Editing a nanobody against ribosomal protein uS10c

The target is small ribosomal subunit protein uS10c from Cyanidiaceae.

Target sequence: MKIRLKFYSYSAQLVQSSLDQMAQIASQTAQVSKVCLPTKRKIFCVLRSPHVNKDSREHFEIRIHRRLLELKNASAATIDALMKVDLAYGVEVEIQQA

Starting nanobody, numbered sequentially along the chain: QVQLQESGGGLVQAGGSLRLSCAASGRTFFLKAIGWFRQAPGKEREFVAAIRLYVGGTKYVDSVKGRFTISRDNSKNTVYLEMNSLKPEDTAVYYCGAIELGSYGYDNEGDYKYWGQGTQVTVSS

All structures and binding effects here are computed rather than measured, and they may be mistaken.

Mutant 1. Problem: The edits p.Leu101Arg + p.Asp111Gln fall in the binder's CDR3. The parent, here the starting design, has no reliable placement on the target, so neither old residue has known partners. Is this a predicted improvement or a regression? Solution: A regression. The mutant also lacks a reliable placement, so no contact explains the decline, and both edits are dropped.

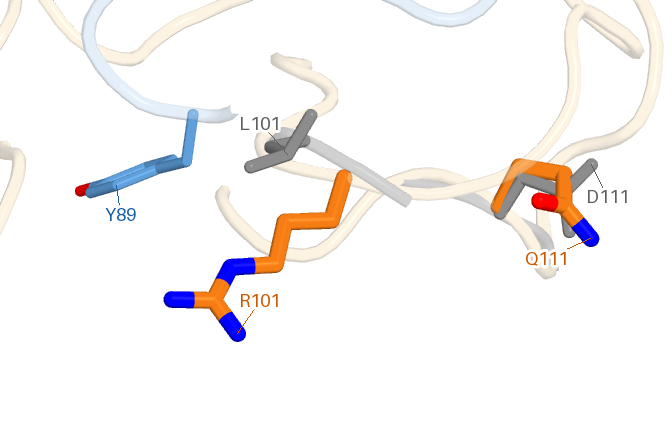
The edits p.Leu101Arg + p.Asp111Gln near target Tyr89, with the old binder laid onto the new pose, old side chains gray, new ones orange and target residues blue. The close-ups each come from a single predicted structure, whose polar contacts are dashed; a bond that most other predictions lack is treated as absent in the text.

Mutant 2. Problem: The edit p.Ser103Pro replaces a CDR3 serine whose contacts are unknown. How does modelled binding compare with the parent's? Solution: It is comparable. Proline restricts a loop's backbone, but the binder's position remains uncertain, and the parent stays.

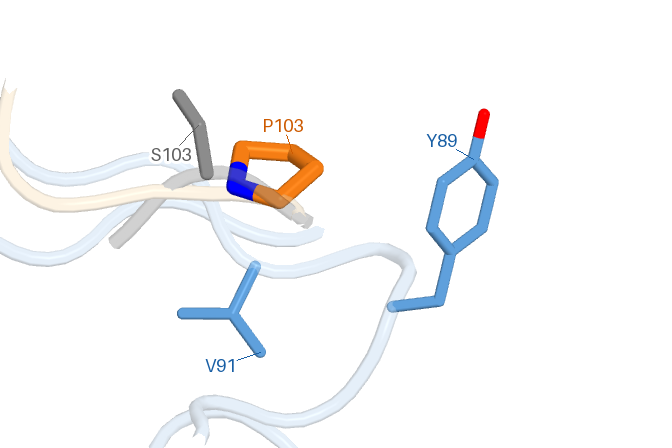
The edit p.Ser103Pro with target Tyr89 and Val91.

Mutant 3. Problem: The pair p.Phe30Asn + p.Gly105Leu swaps a CDR1 aromatic ring for a polar amide and adds bulk to CDR3. Neither old residue has established contacts. Is the pair worth keeping? Solution: No, predicted binding declines. With no dependable model of the complex, the loss cannot be traced to either edit.

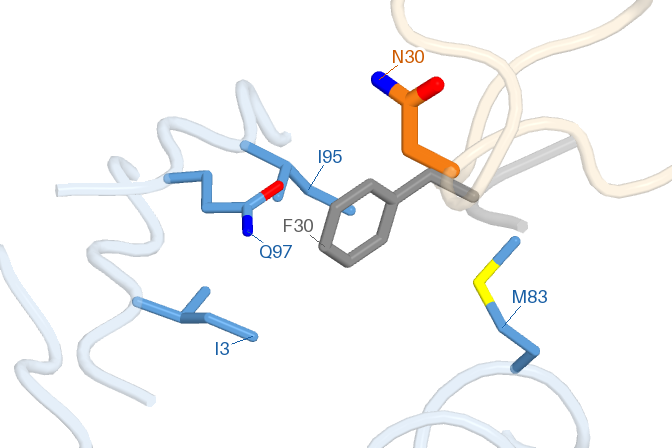
The edit p.Phe30Asn with target Ile3, Met83, Ile95 and Gln97.

Mutant 4. Problem: The edit p.Arg52Gly removes a long, positive CDR2 side chain whose partners are unknown. What is the expected effect on affinity? Solution: Predicted affinity decreases, so Arg52 stays. Its charge or its support of the loop may matter, but the docking is too uncertain to say.

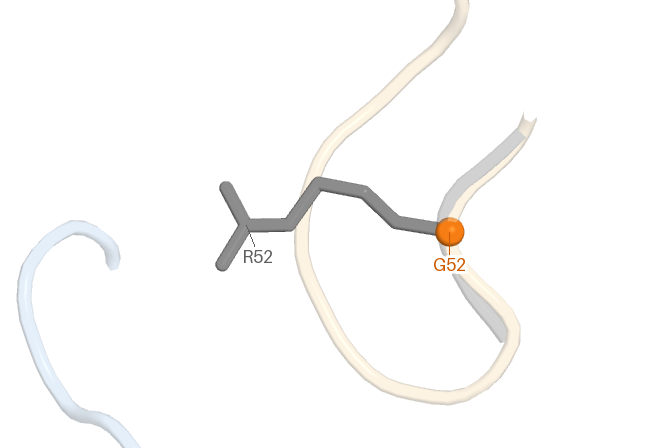
The edit p.Arg52Gly, with the old binder laid onto the new pose and no target residue near enough to draw.

Mutant 5. Problem: The edit p.Arg27Thr shortens and neutralizes a CDR1 residue, again without known contacts. Is the binder predicted to attach better? Solution: No, about as before. It still finds no convincing position on the target, and the parent is retained.

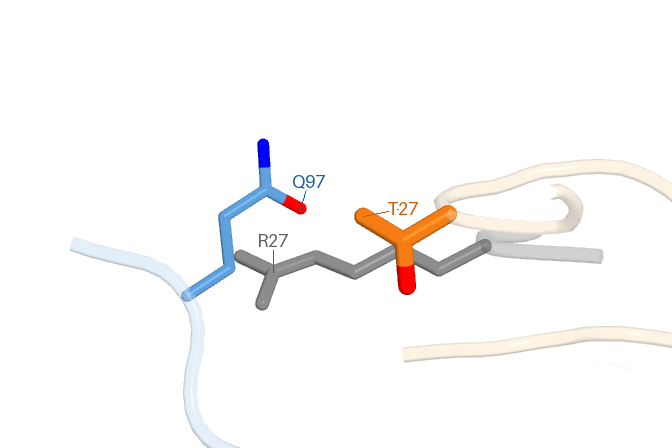
The edit p.Arg27Thr with target Gln97.

Mutant 6. Problem: The pair p.Phe30Tyr + p.Gly102Phe adds a hydroxyl in CDR1 and a ring in CDR3, where the old contacts are undefined. Does it help or harm modelled binding? Solution: It harms. No trustworthy contacts emerge to show why, and both edits are discarded.

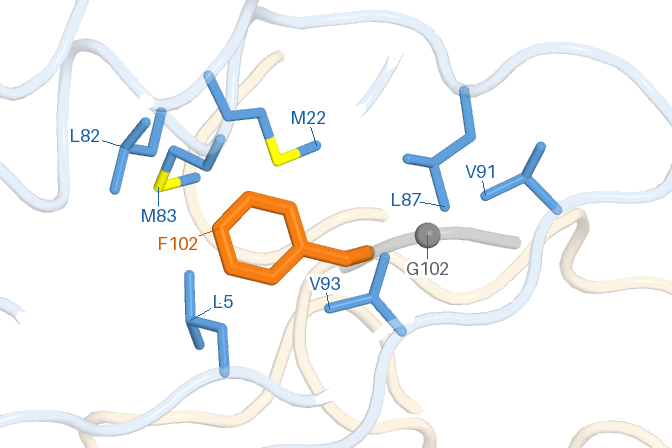
The edit p.Gly102Phe with target Leu5, Met22, Leu82, Met83, Leu87, Val91 and Val93.

Mutant 7. Problem: The edit p.Val55Glu puts an acid in place of a CDR2 valine with no assignable partners. For predicted binding, is that an improvement or a regression? Solution: An improvement, and the complex now has a credible arrangement. Glu55 rests against Lys84 on a target helix. Their opposite charges probably help, although no salt bridge is seen and the target's like-charged Asp86 lies close. This mutant becomes the parent.

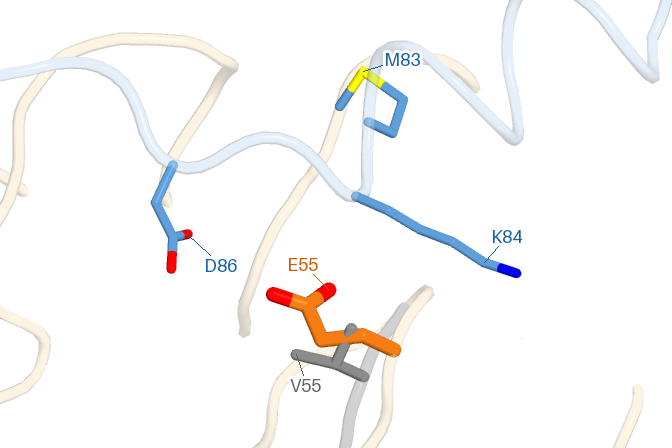
The edit p.Val55Glu with target Met83, Lys84 and Asp86.

Mutant 8. Problem: The edit p.Tyr104Arg replaces a CDR3 tyrosine that hydrogen-bonds to Asp86 in a target loop. How does computed binding compare with the parent's? Solution: It is worse, and the binder's placement becomes unreliable again. Arginine might seem a natural partner for aspartate, but no such pairing can be established here. The parent keeps Tyr104.

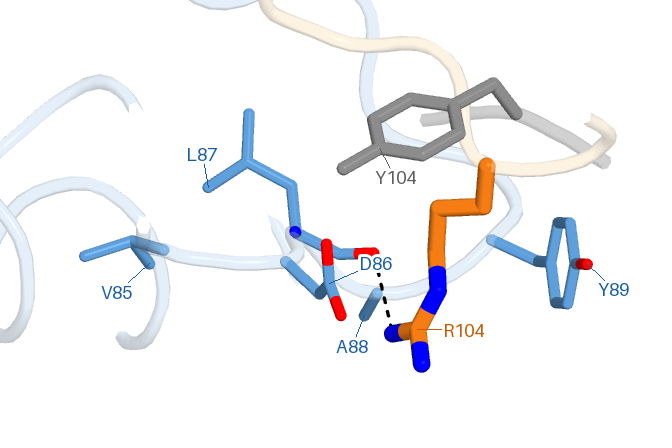
The edit p.Tyr104Arg with target Val85, Asp86, Leu87, Ala88 and Tyr89.

Mutant 9. Problem: In p.Ile99Arg + p.Tyr104Arg, both edits lie in CDR3. Ile99 has no lasting target contact, while Tyr104 hydrogen-bonds to target Asp86. Is the pair worth adopting? Solution: Yes, predicted binding improves. Arg104 lies against Asp86 and forms a salt bridge with it, and binder Gly102 gains a backbone-to-backbone hydrogen bond with target Leu87. Binder Lys32, Leu101 and Ser103 lose their respective contacts with target Met83, Met22 and Val91. Arg99 makes no lasting contact, yet it is the only difference from mutant 8, so it may act by reshaping CDR3. Both edits enter the parent.

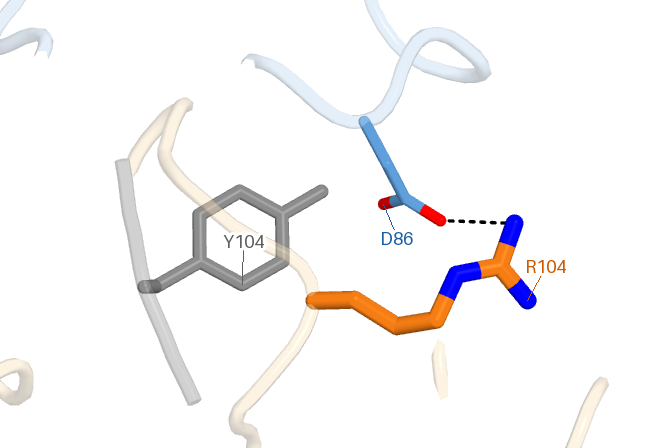
The edit p.Tyr104Arg with target Asp86, the old binder laid onto the new pose.

Mutant 10. Problem: The pair p.Gly102Pro + p.Arg104Gln alters the binder residues that bond to the backbone of target Leu87 and form the salt bridge with Asp86. What happens to expected affinity? Solution: It falls sharply, and the model no longer places the binder reliably. Proline constrains the backbone and lacks an amide hydrogen, while glutamine cannot make a salt bridge. Either could be responsible, and neither is kept.

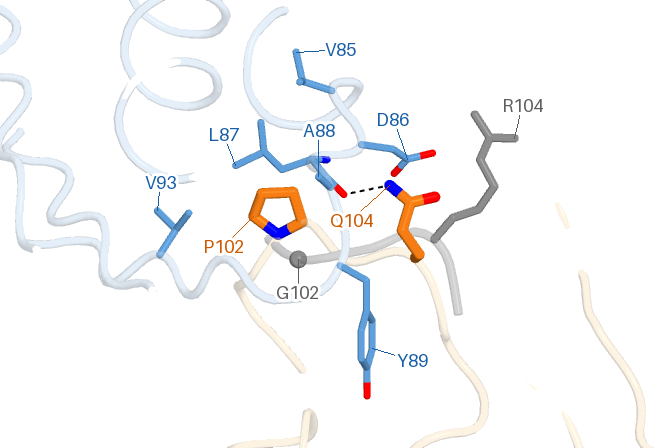
The edits p.Gly102Pro + p.Arg104Gln with target Val85 through Tyr89 and Val93.

Mutant 11. Problem: Consider p.Phe30Asp + p.Arg104Gly. Binder Phe30 sits on the target's strand residues Ile3 and Ile95, and Arg104 pairs with Asp86. Does the modelled binder attach better? Solution: No, less well. Asp30 retains only Ile95, Gly104 merely grazes target Tyr89, and Gly102 loses its bond to Leu87. Binder Phe29, Leu101 and Ser103 pick up target Ile95, Met22 and the Gly90 backbone, respectively. These gains apparently cannot offset a charge on a hydrophobic patch, the missing salt bridge, or both. The parent stays.

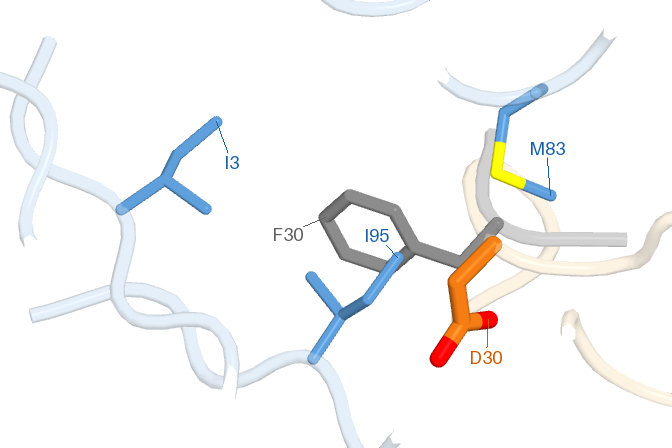
The edit p.Phe30Asp with target Ile3, Met83 and Ile95.

Mutant 12. Problem: The pair p.Phe30Ile + p.Ser103Gly trims binder Phe30, which touches target Ile3 and Ile95, and Ser103, which leans on Tyr89. Does it help or harm predicted binding? Solution: Neither, really. Ile30 keeps only Ile95, and Gly103 makes a backbone hydrogen bond with target Val91. Binder Lys32 regains Met83, Arg104 shifts its packing from Asp86 to Tyr89, and the Gly102 bond to Leu87 disappears. Gains and losses seem to cancel, and the parent is unchanged.

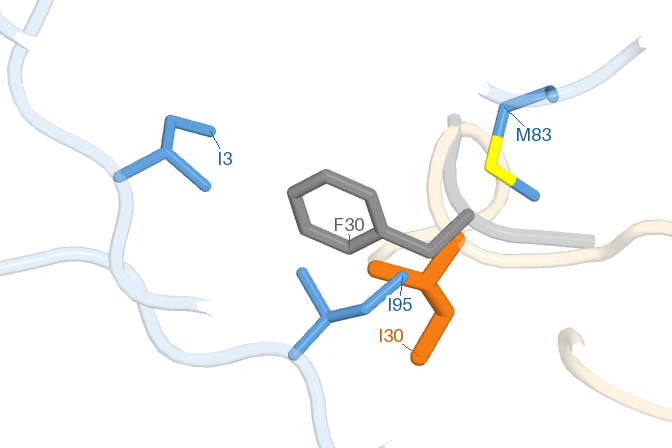
The edit p.Phe30Ile with target Ile3, Met83 and Ile95.

Mutant 13. Problem: The edit p.Ser103Pro returns, now in a parent whose Ser103 lies against target Tyr89. Is it a predicted improvement or a regression? Solution: An improvement. Pro103 touches the same tyrosine, so no new partner explains the gain. Its ring may suit the aromatic surface or steady the loop, benefits that perhaps need the settled docking absent in mutant 2. Pro103 is carried forward.

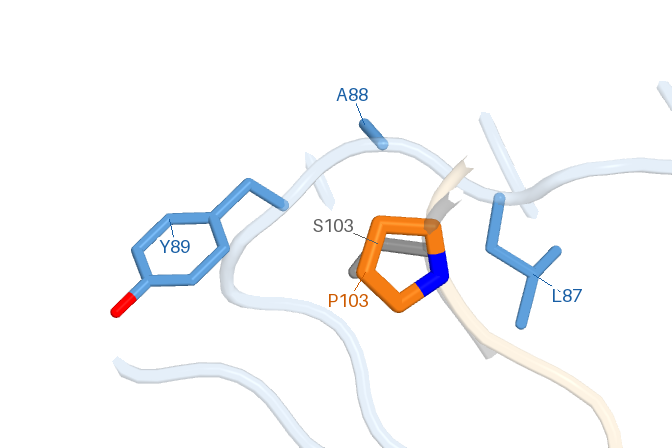
The edit p.Ser103Pro with target Leu87, Ala88 and Tyr89.

Mutant 14. Problem: The pair p.Phe30Arg + p.Tyr54Asp charges two aromatic positions. Binder Phe30 contacts target Ile3 and Ile95, and Tyr54 in CDR2 rests on the helix at Asp80 and Met83. How does modelled binding compare with the parent's? Solution: It is far worse, with no dependable docking left. Arg30 would face hydrophobic residues and Asp54 another acid. Both are plausible causes, and both edits are dropped.

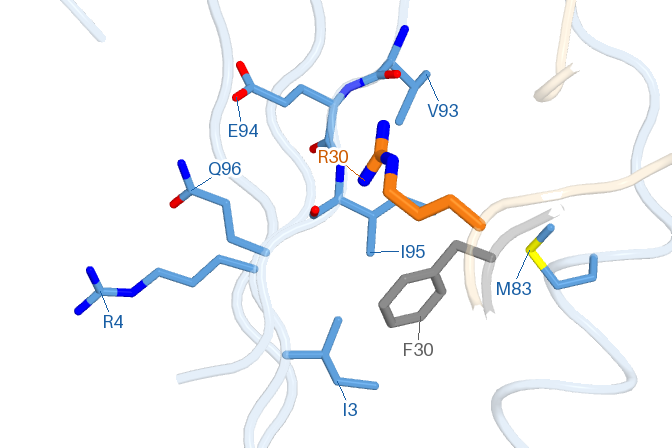
The edit p.Phe30Arg with target Ile3, Arg4, Met83 and Val93 through Gln96, the mutant laid onto the parent's pose.

Mutant 15. Problem: Take p.Phe29Leu + p.Tyr54Arg. Binder Phe29 in CDR1 touches target Met1 and Ile79, and Tyr54 touches Asp80 and Met83. Is the pair worth keeping? Solution: Yes, expected binding improves. Leu29 preserves both contacts. Arg54 keeps Asp80 and Met83, reaches Lys84 and forms a salt bridge with Asp80. Binder Phe30 also gains Ile79 and Met83, and Lys32 hydrogen-bonds to the Lys84 backbone. The salt bridge is an appealing explanation, but neither edit is tested alone. Both join the parent.

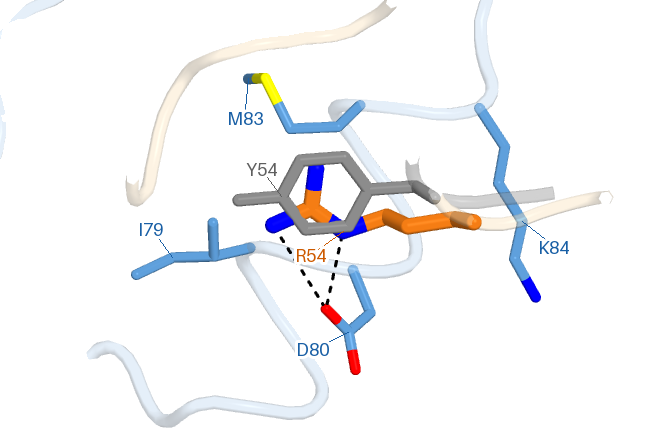
The edit p.Tyr54Arg with target Ile79, Asp80, Met83 and Lys84.

Mutant 16. Problem: The pair p.Phe30Leu + p.Gly102Ala replaces binder Phe30, which spans target Ile3, Ile79, Met83 and Ile95, and Gly102, which bonds to the Leu87 backbone. What is the effect on computed affinity? Solution: It drops steeply. Leu30 holds only Ile79 and Ile95, and Ala102 just brushes Leu87. Binder Pro103 gains target Val91 and Glu92, but Arg27 and Lys32 lose their hydrogen bonds to the Ile95 and Lys84 backbones, and Leu101 leaves Val93. The smaller side chain at 30, the added methyl at 102, or both may shift the loops. The parent stays.

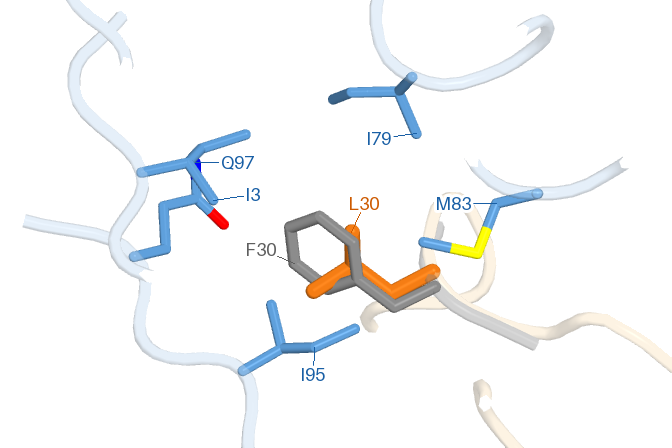
The edit p.Phe30Leu with target Ile3, Ile79, Met83, Ile95 and Gln97.

Mutant 17. Problem: The pair p.Ala33Ile + p.Gly105Ser enlarges one residue in CDR1 and one in CDR3, neither in regular contact with the target. Is the binder predicted to attach better? Solution: Yes, it is. Ser105 hydrogen-bonds to target Tyr89, although binder Tyr106 loses its hydrogen bond to Asp86. Ile33 makes no regular target contact but might improve packing within the binder. The credit cannot be divided, and both edits pass into the parent.

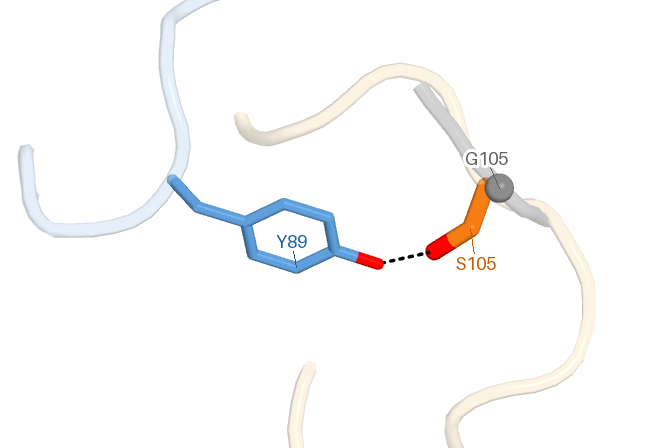
The edit p.Gly105Ser with target Tyr89.

Mutant 18. Problem: Consider p.Arg54Lys + p.Gly102Tyr. Binder Arg54 lies along target Asp80, Met83 and Lys84, with a salt bridge to Asp80, and Gly102 bonds to the Leu87 backbone. Does the pair help or harm modelled binding? Solution: It harms greatly, leaving the binder's position unresolved. Lysine preserves the charge, so a bulky ring where the backbones meet is the likelier cause, though arginine's shape may matter too. Neither edit is kept.

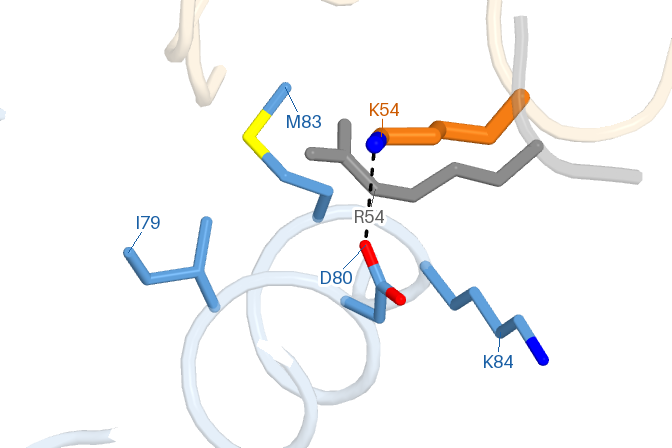
The edit p.Arg54Lys with target Ile79, Asp80, Met83 and Lys84.

The best design is mutant 17, which carries p.Phe29Leu + p.Ala33Ile + p.Tyr54Arg + p.Val55Glu + p.Ile99Arg + p.Ser103Pro + p.Tyr104Arg + p.Gly105Ser. Its modelled interface is well defined, and it is predicted to bind far better than the starting design.

Final sequence: QVQLQESGGGLVQAGGSLRLSCAASGRTLFLKIIGWFRQAPGKEREFVAAIRLREGGTKYVDSVKGRFTISRDNSKNTVYLEMNSLKPEDTAVYYCGARELGPRSYDNEGDYKYWGQGTQVTVSS

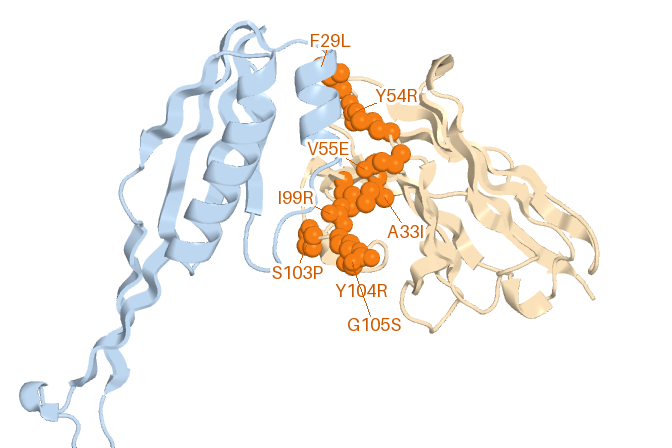
The whole final complex, with the target pale blue, the binder pale orange and the side chains that differ from the start as orange spheres.

The predictions favor hydrophobic side chains where the target's helices and strands meet. Binder Leu29 covers target Met1 and Ile79, Leu101 covers Met22, Met83 and Val93, and Phe30 spans Ile3, Ile79, Met83, Ile95 and Gln97. At the edge, binder Arg27 hydrogen-bonds to the Ile95 backbone.

Around that patch they favor complementary charges. Binder Arg54 pairs with target Asp80, and Glu55 rests on Lys84. Binder Lys32 and Arg52 form salt bridges with Asp86, and Lys32 also bonds to the backbone of target Met83, Lys84 and Val85. Arg104 ends up against Asp86 without its earlier salt bridge, and its introduction pays off only alongside Arg99.

Along the target's loop they favor compact residues: binder Gly102 for the backbone bond to Leu87, Pro103 against Tyr89, and Ser105 to hydrogen-bond with that tyrosine.

The predictions argue against any replacement of Gly102, polar or charged residues at position 30, an acid at 54, and stripping away Arg52. Except for Arg52, these warnings come from paired edits, so each position's share of the blame remains an inference.